# Substitutions in a nanobody against immunity protein 70 of a polymorphic toxin system

Target, immunity protein 70: MAVGFKVKYYWYQVGHGDFLHSFFSTVSYHLEEHGWGSKYPHLLNELYQGKLETKNIEAALEELKDIKERLKEYSPSQVIWDIEDINKRPPWGDNISDEITDLSNYFVTSDGEDFINLLKNALEKGLKTKSEVLIDSI

Starting nanobody, numbered sequentially: QLQLVESGGGLVQAGGSMRLSCAASGSFPLANMGWHRQAPGKQRELVAAIEFIKTSYDDSVKGRFTISRDNTKNTVYLQMNSLKVEDTAVYYCARLKLFSDEVDYWGQGTQVTVSS

Every structure and binding effect described here is computed rather than measured.

## Variant 1

Binder Phe52, in CDR2, rests against target Tyr48, Gln49, Gly50 and Ile135. Does p.Phe52Asn damage the interface?

Result: Yes, predicted binding suffers greatly, and no reliable binding mode emerges. A small polar amide probably cannot replace the ring's hydrophobic packing. The starting nanobody remains the working design.

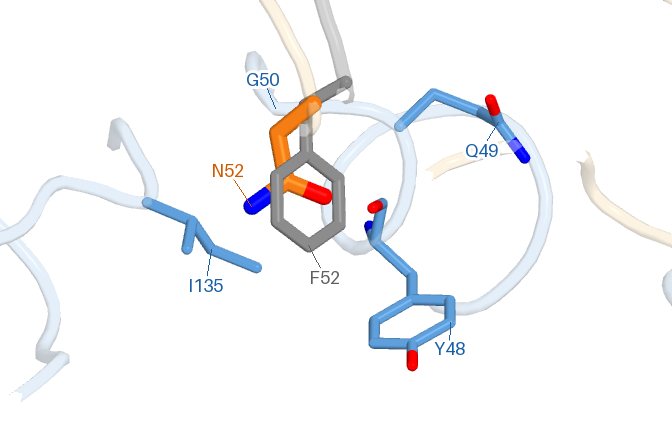
Close-up of p.Phe52Asn (old side chain gray, new orange) with target Tyr48, Gln49, Gly50 and Ile135 (blue). Dashes in these pictures mark polar contacts in a single prediction; the text counts only contacts that most of the models share.

## Variant 2

Binder Phe28, in CDR1, lies against target Ile83 and Glu84. Would dropping p.Phe28Lys from the panel mean missing a better binder?

Result: No, drop it; predicted binding declines sharply. The binder's placement becomes uncertain, suggesting that a positive charge near Glu84 cannot make up for lost aromatic packing.

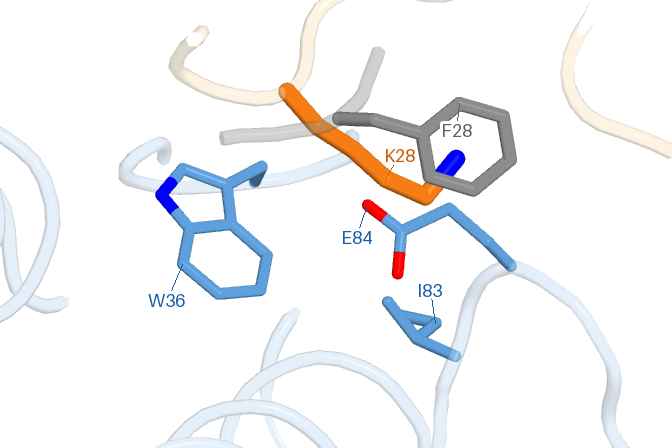
Substitution p.Phe28Lys beside target Trp36, Ile83 and Glu84.

## Variant 3

Binder Ile53, in CDR2, shares a backbone-to-backbone hydrogen bond with target Gln49. How would you describe the impact of p.Ile53Val on binding?

Result: Negative, by prediction, with no dependable model of the complex. Valine has the same backbone groups, so that bond does not explain the loss. Isoleucine stays.

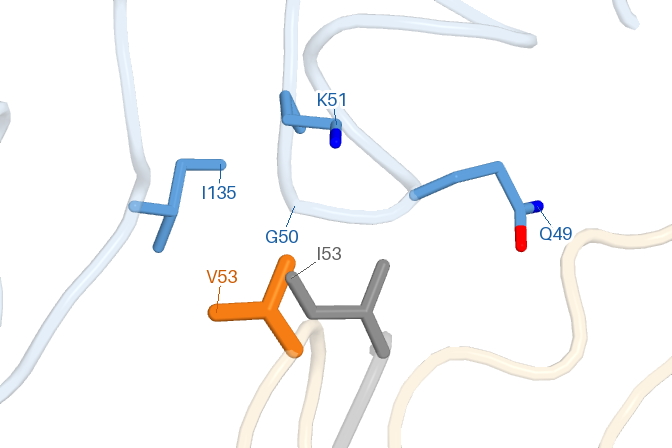
Substitution p.Ile53Val near target Gln49, Gly50, Lys51 and Ile135.

## Variant 4

Binder Asp104, in CDR3, forms a salt bridge with target Lys88 but sits near the like-charged target Asp82. What does p.Asp104Ala do to binding?

Result: Nothing notable; predicted binding holds steady. Alanine makes no lasting contact. Binder Tyr105 gains a hydrogen bond to Asp82, while binder Pro29 and Ile53 lose theirs to target Gln49. Relief from repulsion may offset the lost bonds. Aspartate stays.

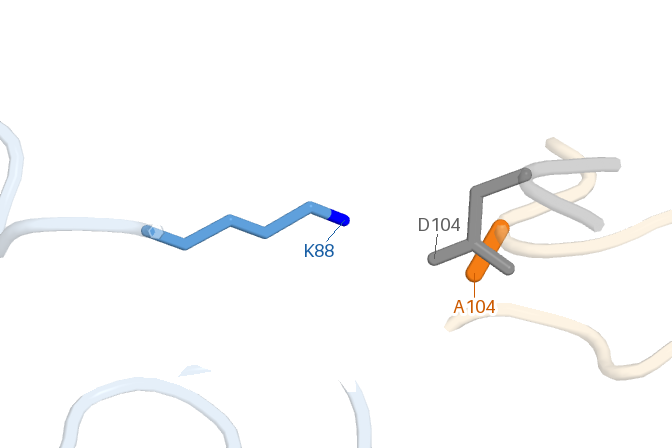
Substitution p.Asp104Ala with target Lys88.

## Variant 5

Binder Phe99, in CDR3, touches target Met1, Val3, Asp136 and Ser137. Does p.Phe99Glu give a worse binder than the working design?

Result: Yes, it is predicted to bind worse and is discarded. Its contacts are uncertain, but glutamate likely sacrifices nonpolar packing and may repel Asp136.

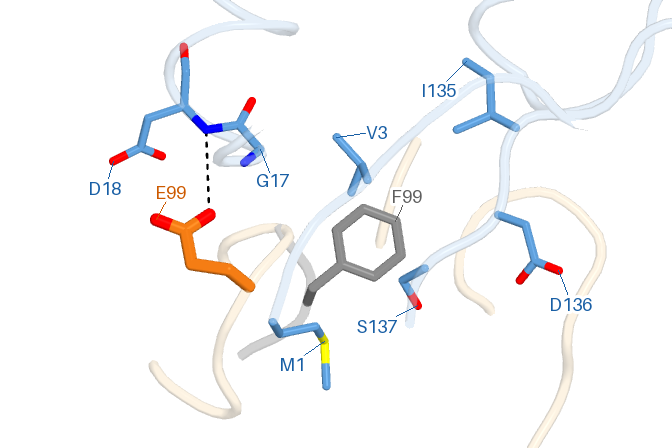
Substitution p.Phe99Glu among target Met1, Val3, Asp136 and Ser137.

## Variant 6

Does p.Phe99Tyr, which adds a hydroxyl to the same binder ring against target Met1, Val3, Asp136 and Ser137, improve affinity?

Result: No, computed affinity drops, and the complex is poorly defined. Both replacements add polarity, so this patch probably prefers a wholly nonpolar side chain. Phenylalanine stays.

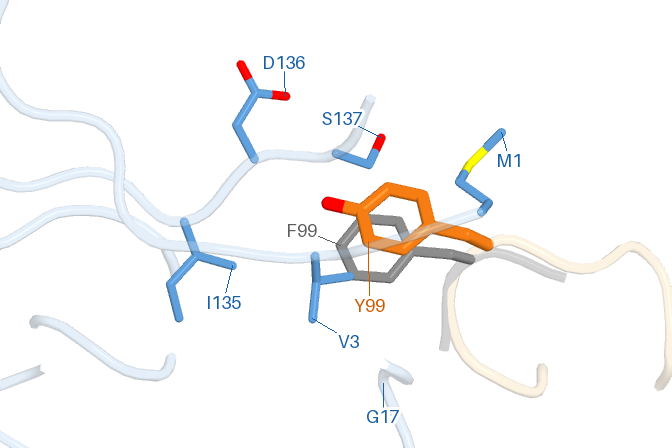
Substitution p.Phe99Tyr among target Met1, Val3, Asp136 and Ser137.

## Variant 7

Binder Pro29, in CDR1, nestles against target Trp36 and Tyr48, and its backbone hydrogen-bonds to target Gln49. Does p.Pro29Asp damage the interface?

Result: Yes, binding is expected to suffer, and no clear arrangement emerges. A carboxylate probably suits these aromatic neighbours poorly, and losing proline may loosen the loop. Proline stays.

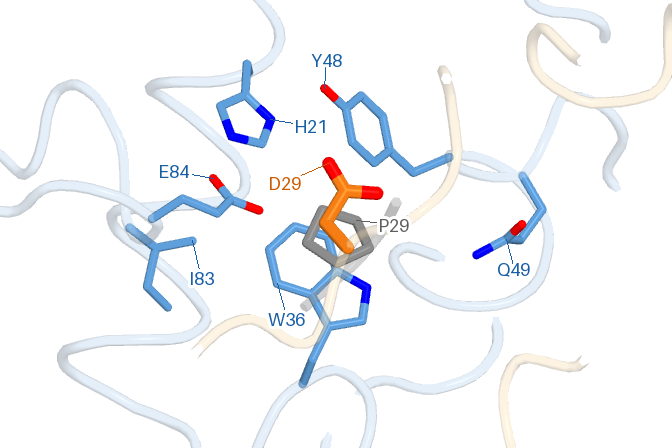
Substitution p.Pro29Asp near target Trp36, Tyr48 and Gln49.

## Variant 8

Binder Tyr105, in CDR3, hydrogen-bonds to the target's Glu84 backbone and to its Asp85, which it also leans against. Would dropping p.Tyr105Asp mean missing a better binder?

Result: No, drop it; modelled binding declines. The new contacts are unresolved, but aspartate lacks tyrosine's reach and hydroxyl donor, and this acidic loop likely repels it.

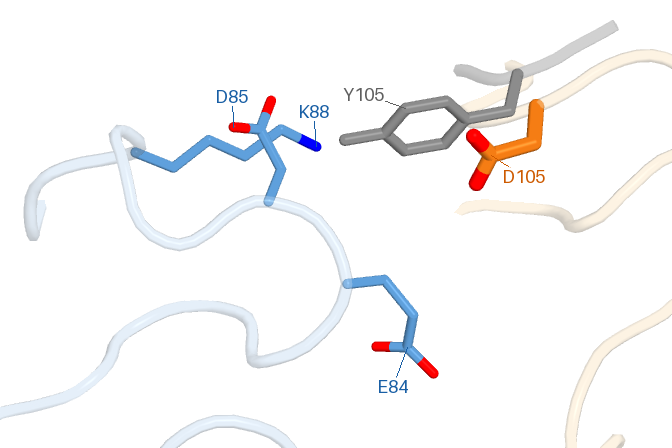
Substitution p.Tyr105Asp beside target Glu84, Asp85 and Lys88.

## Variant 9

Binder Ser27, in CDR1, hydrogen-bonds to the backbone of target Trp36. How would you describe the impact of p.Ser27Phe?

Result: Negative for predicted binding, and the binder cannot be placed reliably. Phenylalanine lacks the bonding hydroxyl and may be too bulky here. Serine stays.

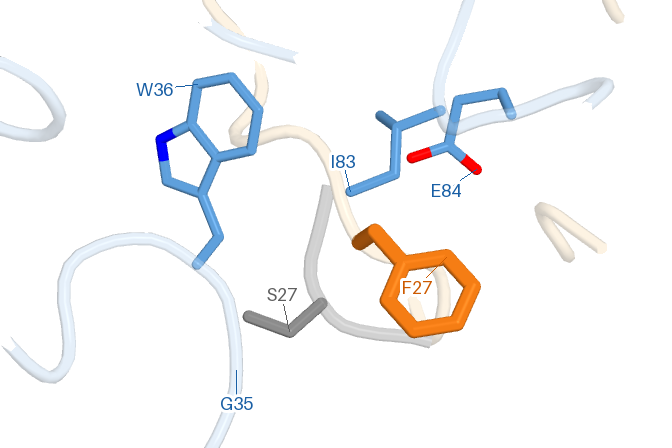
Substitution p.Ser27Phe near target Gly35, Trp36, Ile83 and Glu84.

## Variant 10

Binder Leu98, in CDR3, touches target Gly17. What does p.Leu98Ile do to binding?

Result: It strengthens predicted binding and enters the working design. Isoleucine keeps Gly17 and also reaches target Val3 and Tyr48. Binder Lys97 gains a salt bridge with target Asp18, and binder Arg69 bonds to the target's Gln49 backbone, although binder Leu2, Pro29 and Ile53 lose backbone hydrogen bonds. Branching nearer the backbone may seat the loop better.

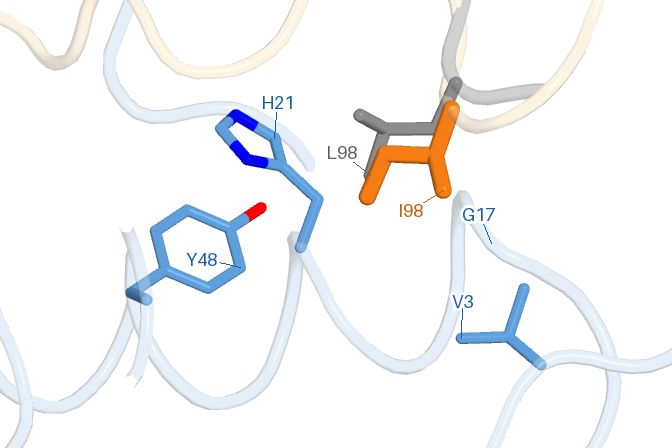
Substitution p.Leu98Ile among target Val3, Gly17, His21 and Tyr48.

## Variant 11

Binder Ile98 now contacts target Val3, Gly17 and Tyr48. Does p.Ile98Phe give a worse binder than the working design?

Result: Yes, it is predicted to bind worse. The ring retains only Gly17, and binder Lys97 loses its bridge to target Asp18, amid other gains and losses. Shape seems to matter more here than hydrophobic bulk. Isoleucine stays.

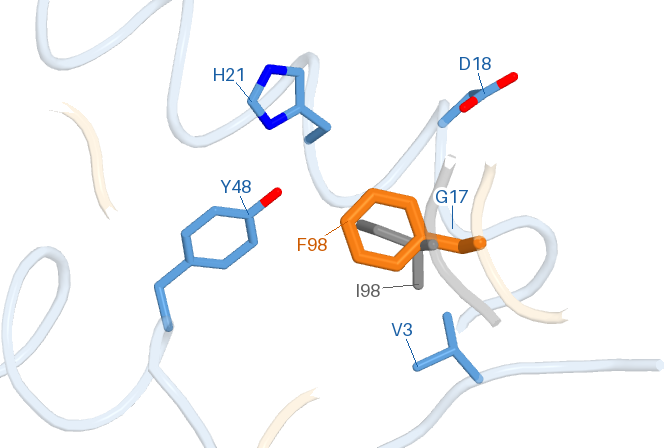
Substitution p.Ile98Phe among target Val3, Gly17, Asp18 and Tyr48.

## Variant 12

In the working design, binder Ile53 rests on target Gly50. Does p.Ile53Trp improve affinity?

Result: No, computed affinity is about steady. Tryptophan keeps Gly50, reaches target Leu134 and hydrogen-bonds to the backbone of target Ile135. The contacts do not explain why these additions bring no benefit. Isoleucine stays.

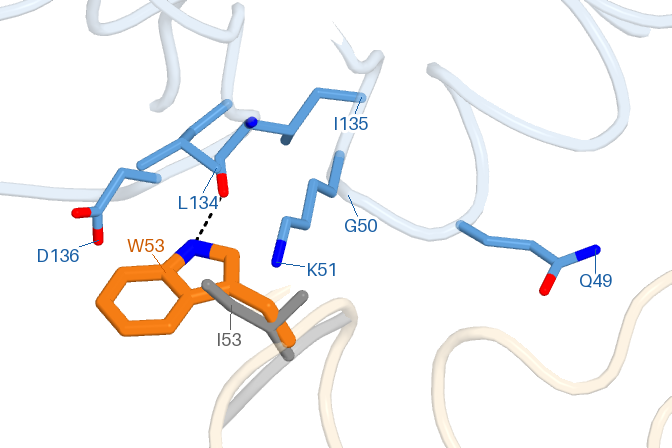
Substitution p.Ile53Trp beside target Gly50, Leu134 and Ile135.

## Variant 13

Binder Phe52 still lies against target Tyr48, Gln49, Gly50 and Ile135. Does p.Phe52Tyr damage the interface?

Result: Yes, predicted binding suffers severely, leaving no trustworthy geometry. The hydroxyl may lack room or a bonding partner. Together with the asparagine result, this suggests a snug, nonpolar site. Phenylalanine stays.

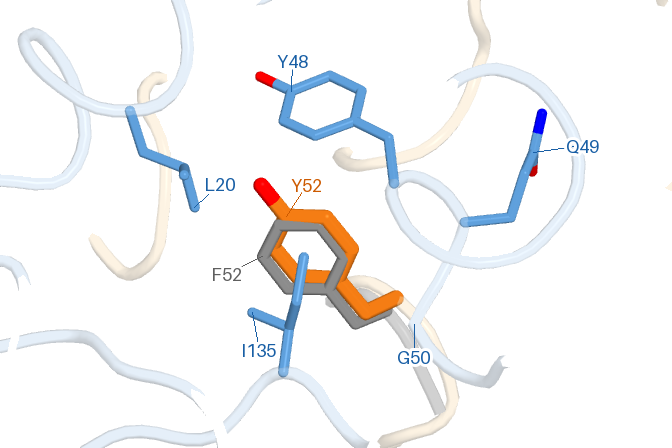
Substitution p.Phe52Tyr among target Leu20, Tyr48, Gln49, Gly50 and Ile135.

## Variant 14

Binder Asp104 still sits near target Asp82, but no longer bridges to target Lys88. Would dropping p.Asp104Arg mean missing a better binder?

Result: Yes, keep it in the working design; it is predicted to bind better. Arginine forms salt bridges with target Asp82 and Glu84 and lies against the latter, although binder Arg95 loses its own bridge to Asp82. Since alanine was neutral in the starting nanobody, the gain probably comes from adding attraction rather than merely removing repulsion.

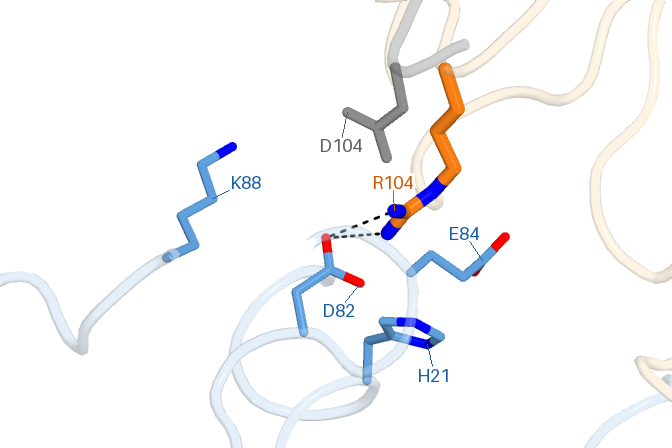
Substitution p.Asp104Arg near target Asp82, Glu84 and Lys88.

## Variant 15

Binder Ala31, in CDR1, touches target Gln49. How would you describe the impact of p.Ala31Asn on binding?

Result: Strongly positive, by prediction, so it joins the working design. Asparagine hydrogen-bonds to the backbone of target Tyr48, and the backbone of binder Leu30 gains a bond to Gln49. These directional bonds likely anchor CDR1 more firmly than a methyl contact can.

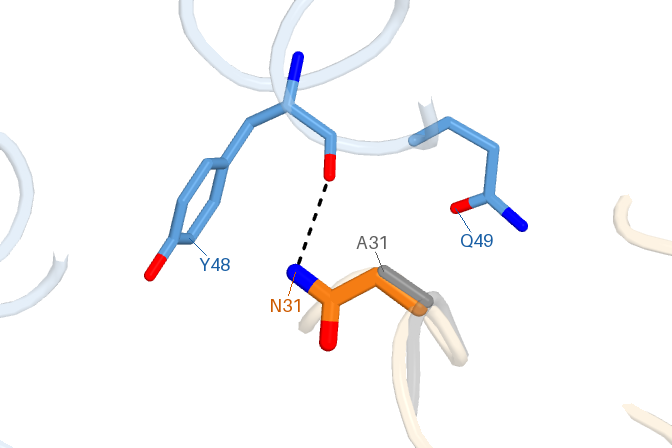
Substitution p.Ala31Asn beside target Tyr48 and Gln49.

## Variant 16

Binder Ile53 now contacts target Gly50 and Leu134. Does p.Ile53Val give a worse binder than the current working design?

Result: No, predicted binding is about the same. Valine keeps Gly50 and loses Leu134. This substitution hurts in variant 3, so the interactions gained since may make the position more forgiving. Isoleucine stays.

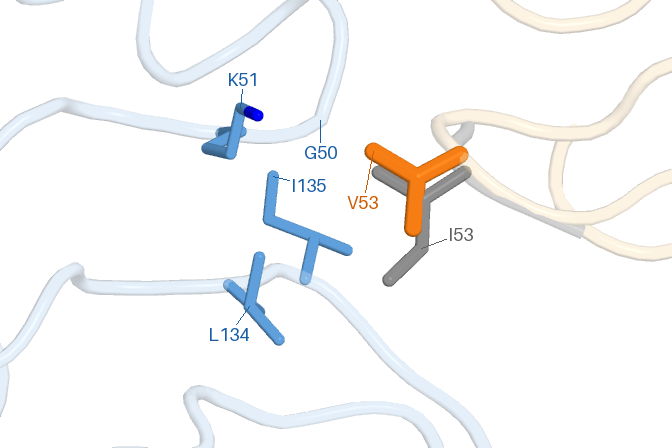
Substitution p.Ile53Val near target Gly50, Lys51, Leu134 and Ile135.

## Variant 17

Binder Glu51, in CDR2, has no persistent contact with the target. Does p.Glu51Gln improve affinity?

Result: No, modelled affinity is essentially unchanged. Glutamine finds no lasting partner either, so this charge probably matters little to the interface. Glutamate stays.

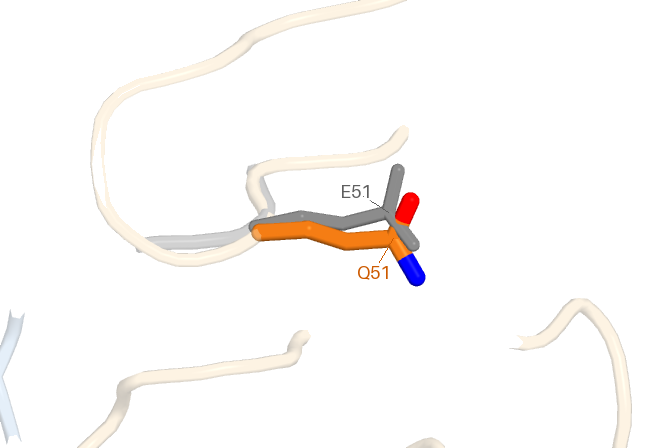
Substitution p.Glu51Gln, with no target residue close enough to draw.

## What this target wants from a binder

The best design carries p.Ala31Asn/p.Leu98Ile/p.Asp104Arg and is predicted to bind far better than the starting nanobody, with a confidently modelled interface.

Final sequence: QLQLVESGGGLVQAGGSMRLSCAASGSFPLNNMGWHRQAPGKQRELVAAIEFIKTSYDDSVKGRFTISRDNTKNTVYLQMNSLKVEDTAVYYCARLKIFSDEVRYWGQGTQVTVSS

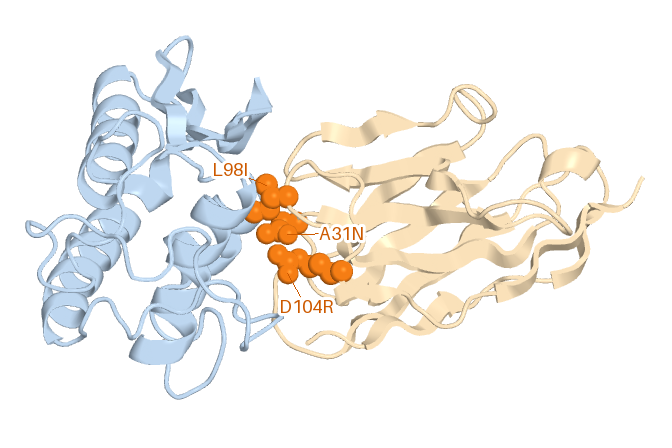
The final complex, with the target pale blue, the binder pale orange and the substituted side chains as orange spheres.

The predictions favor nonpolar packing from all three binder loops: Phe28 against target His21, Trp36 and Glu84; Pro29 against Trp36; Phe52 against Tyr48, Gly50 and Ile135; and Phe99 against Met1, Val3, Asp136 and Ser137. At binder position 98, beside target Gly17 and His21, they prefer isoleucine to leucine or phenylalanine.

Around this packing, they favor matched polar groups. Binder Asn31 bonds to the target's Tyr48 backbone, while binder Leu30, Arg69 and Asn71 bond to target Gln49. Positive CDR3 side chains meet the target's acids: Arg104 pairs with Asp82 and Glu84, Arg95 with Glu84, and Lys97 with Asp18.

The predictions disfavor polar or charged replacements for the binder's interface phenylalanines, even tyrosine at 52 or 99, as well as aspartate at 29 or 105 and a bulky ring at 27. Binder position 51 and, in the improved designs, position 53 tolerate the substitutions tried but offer no predicted gain.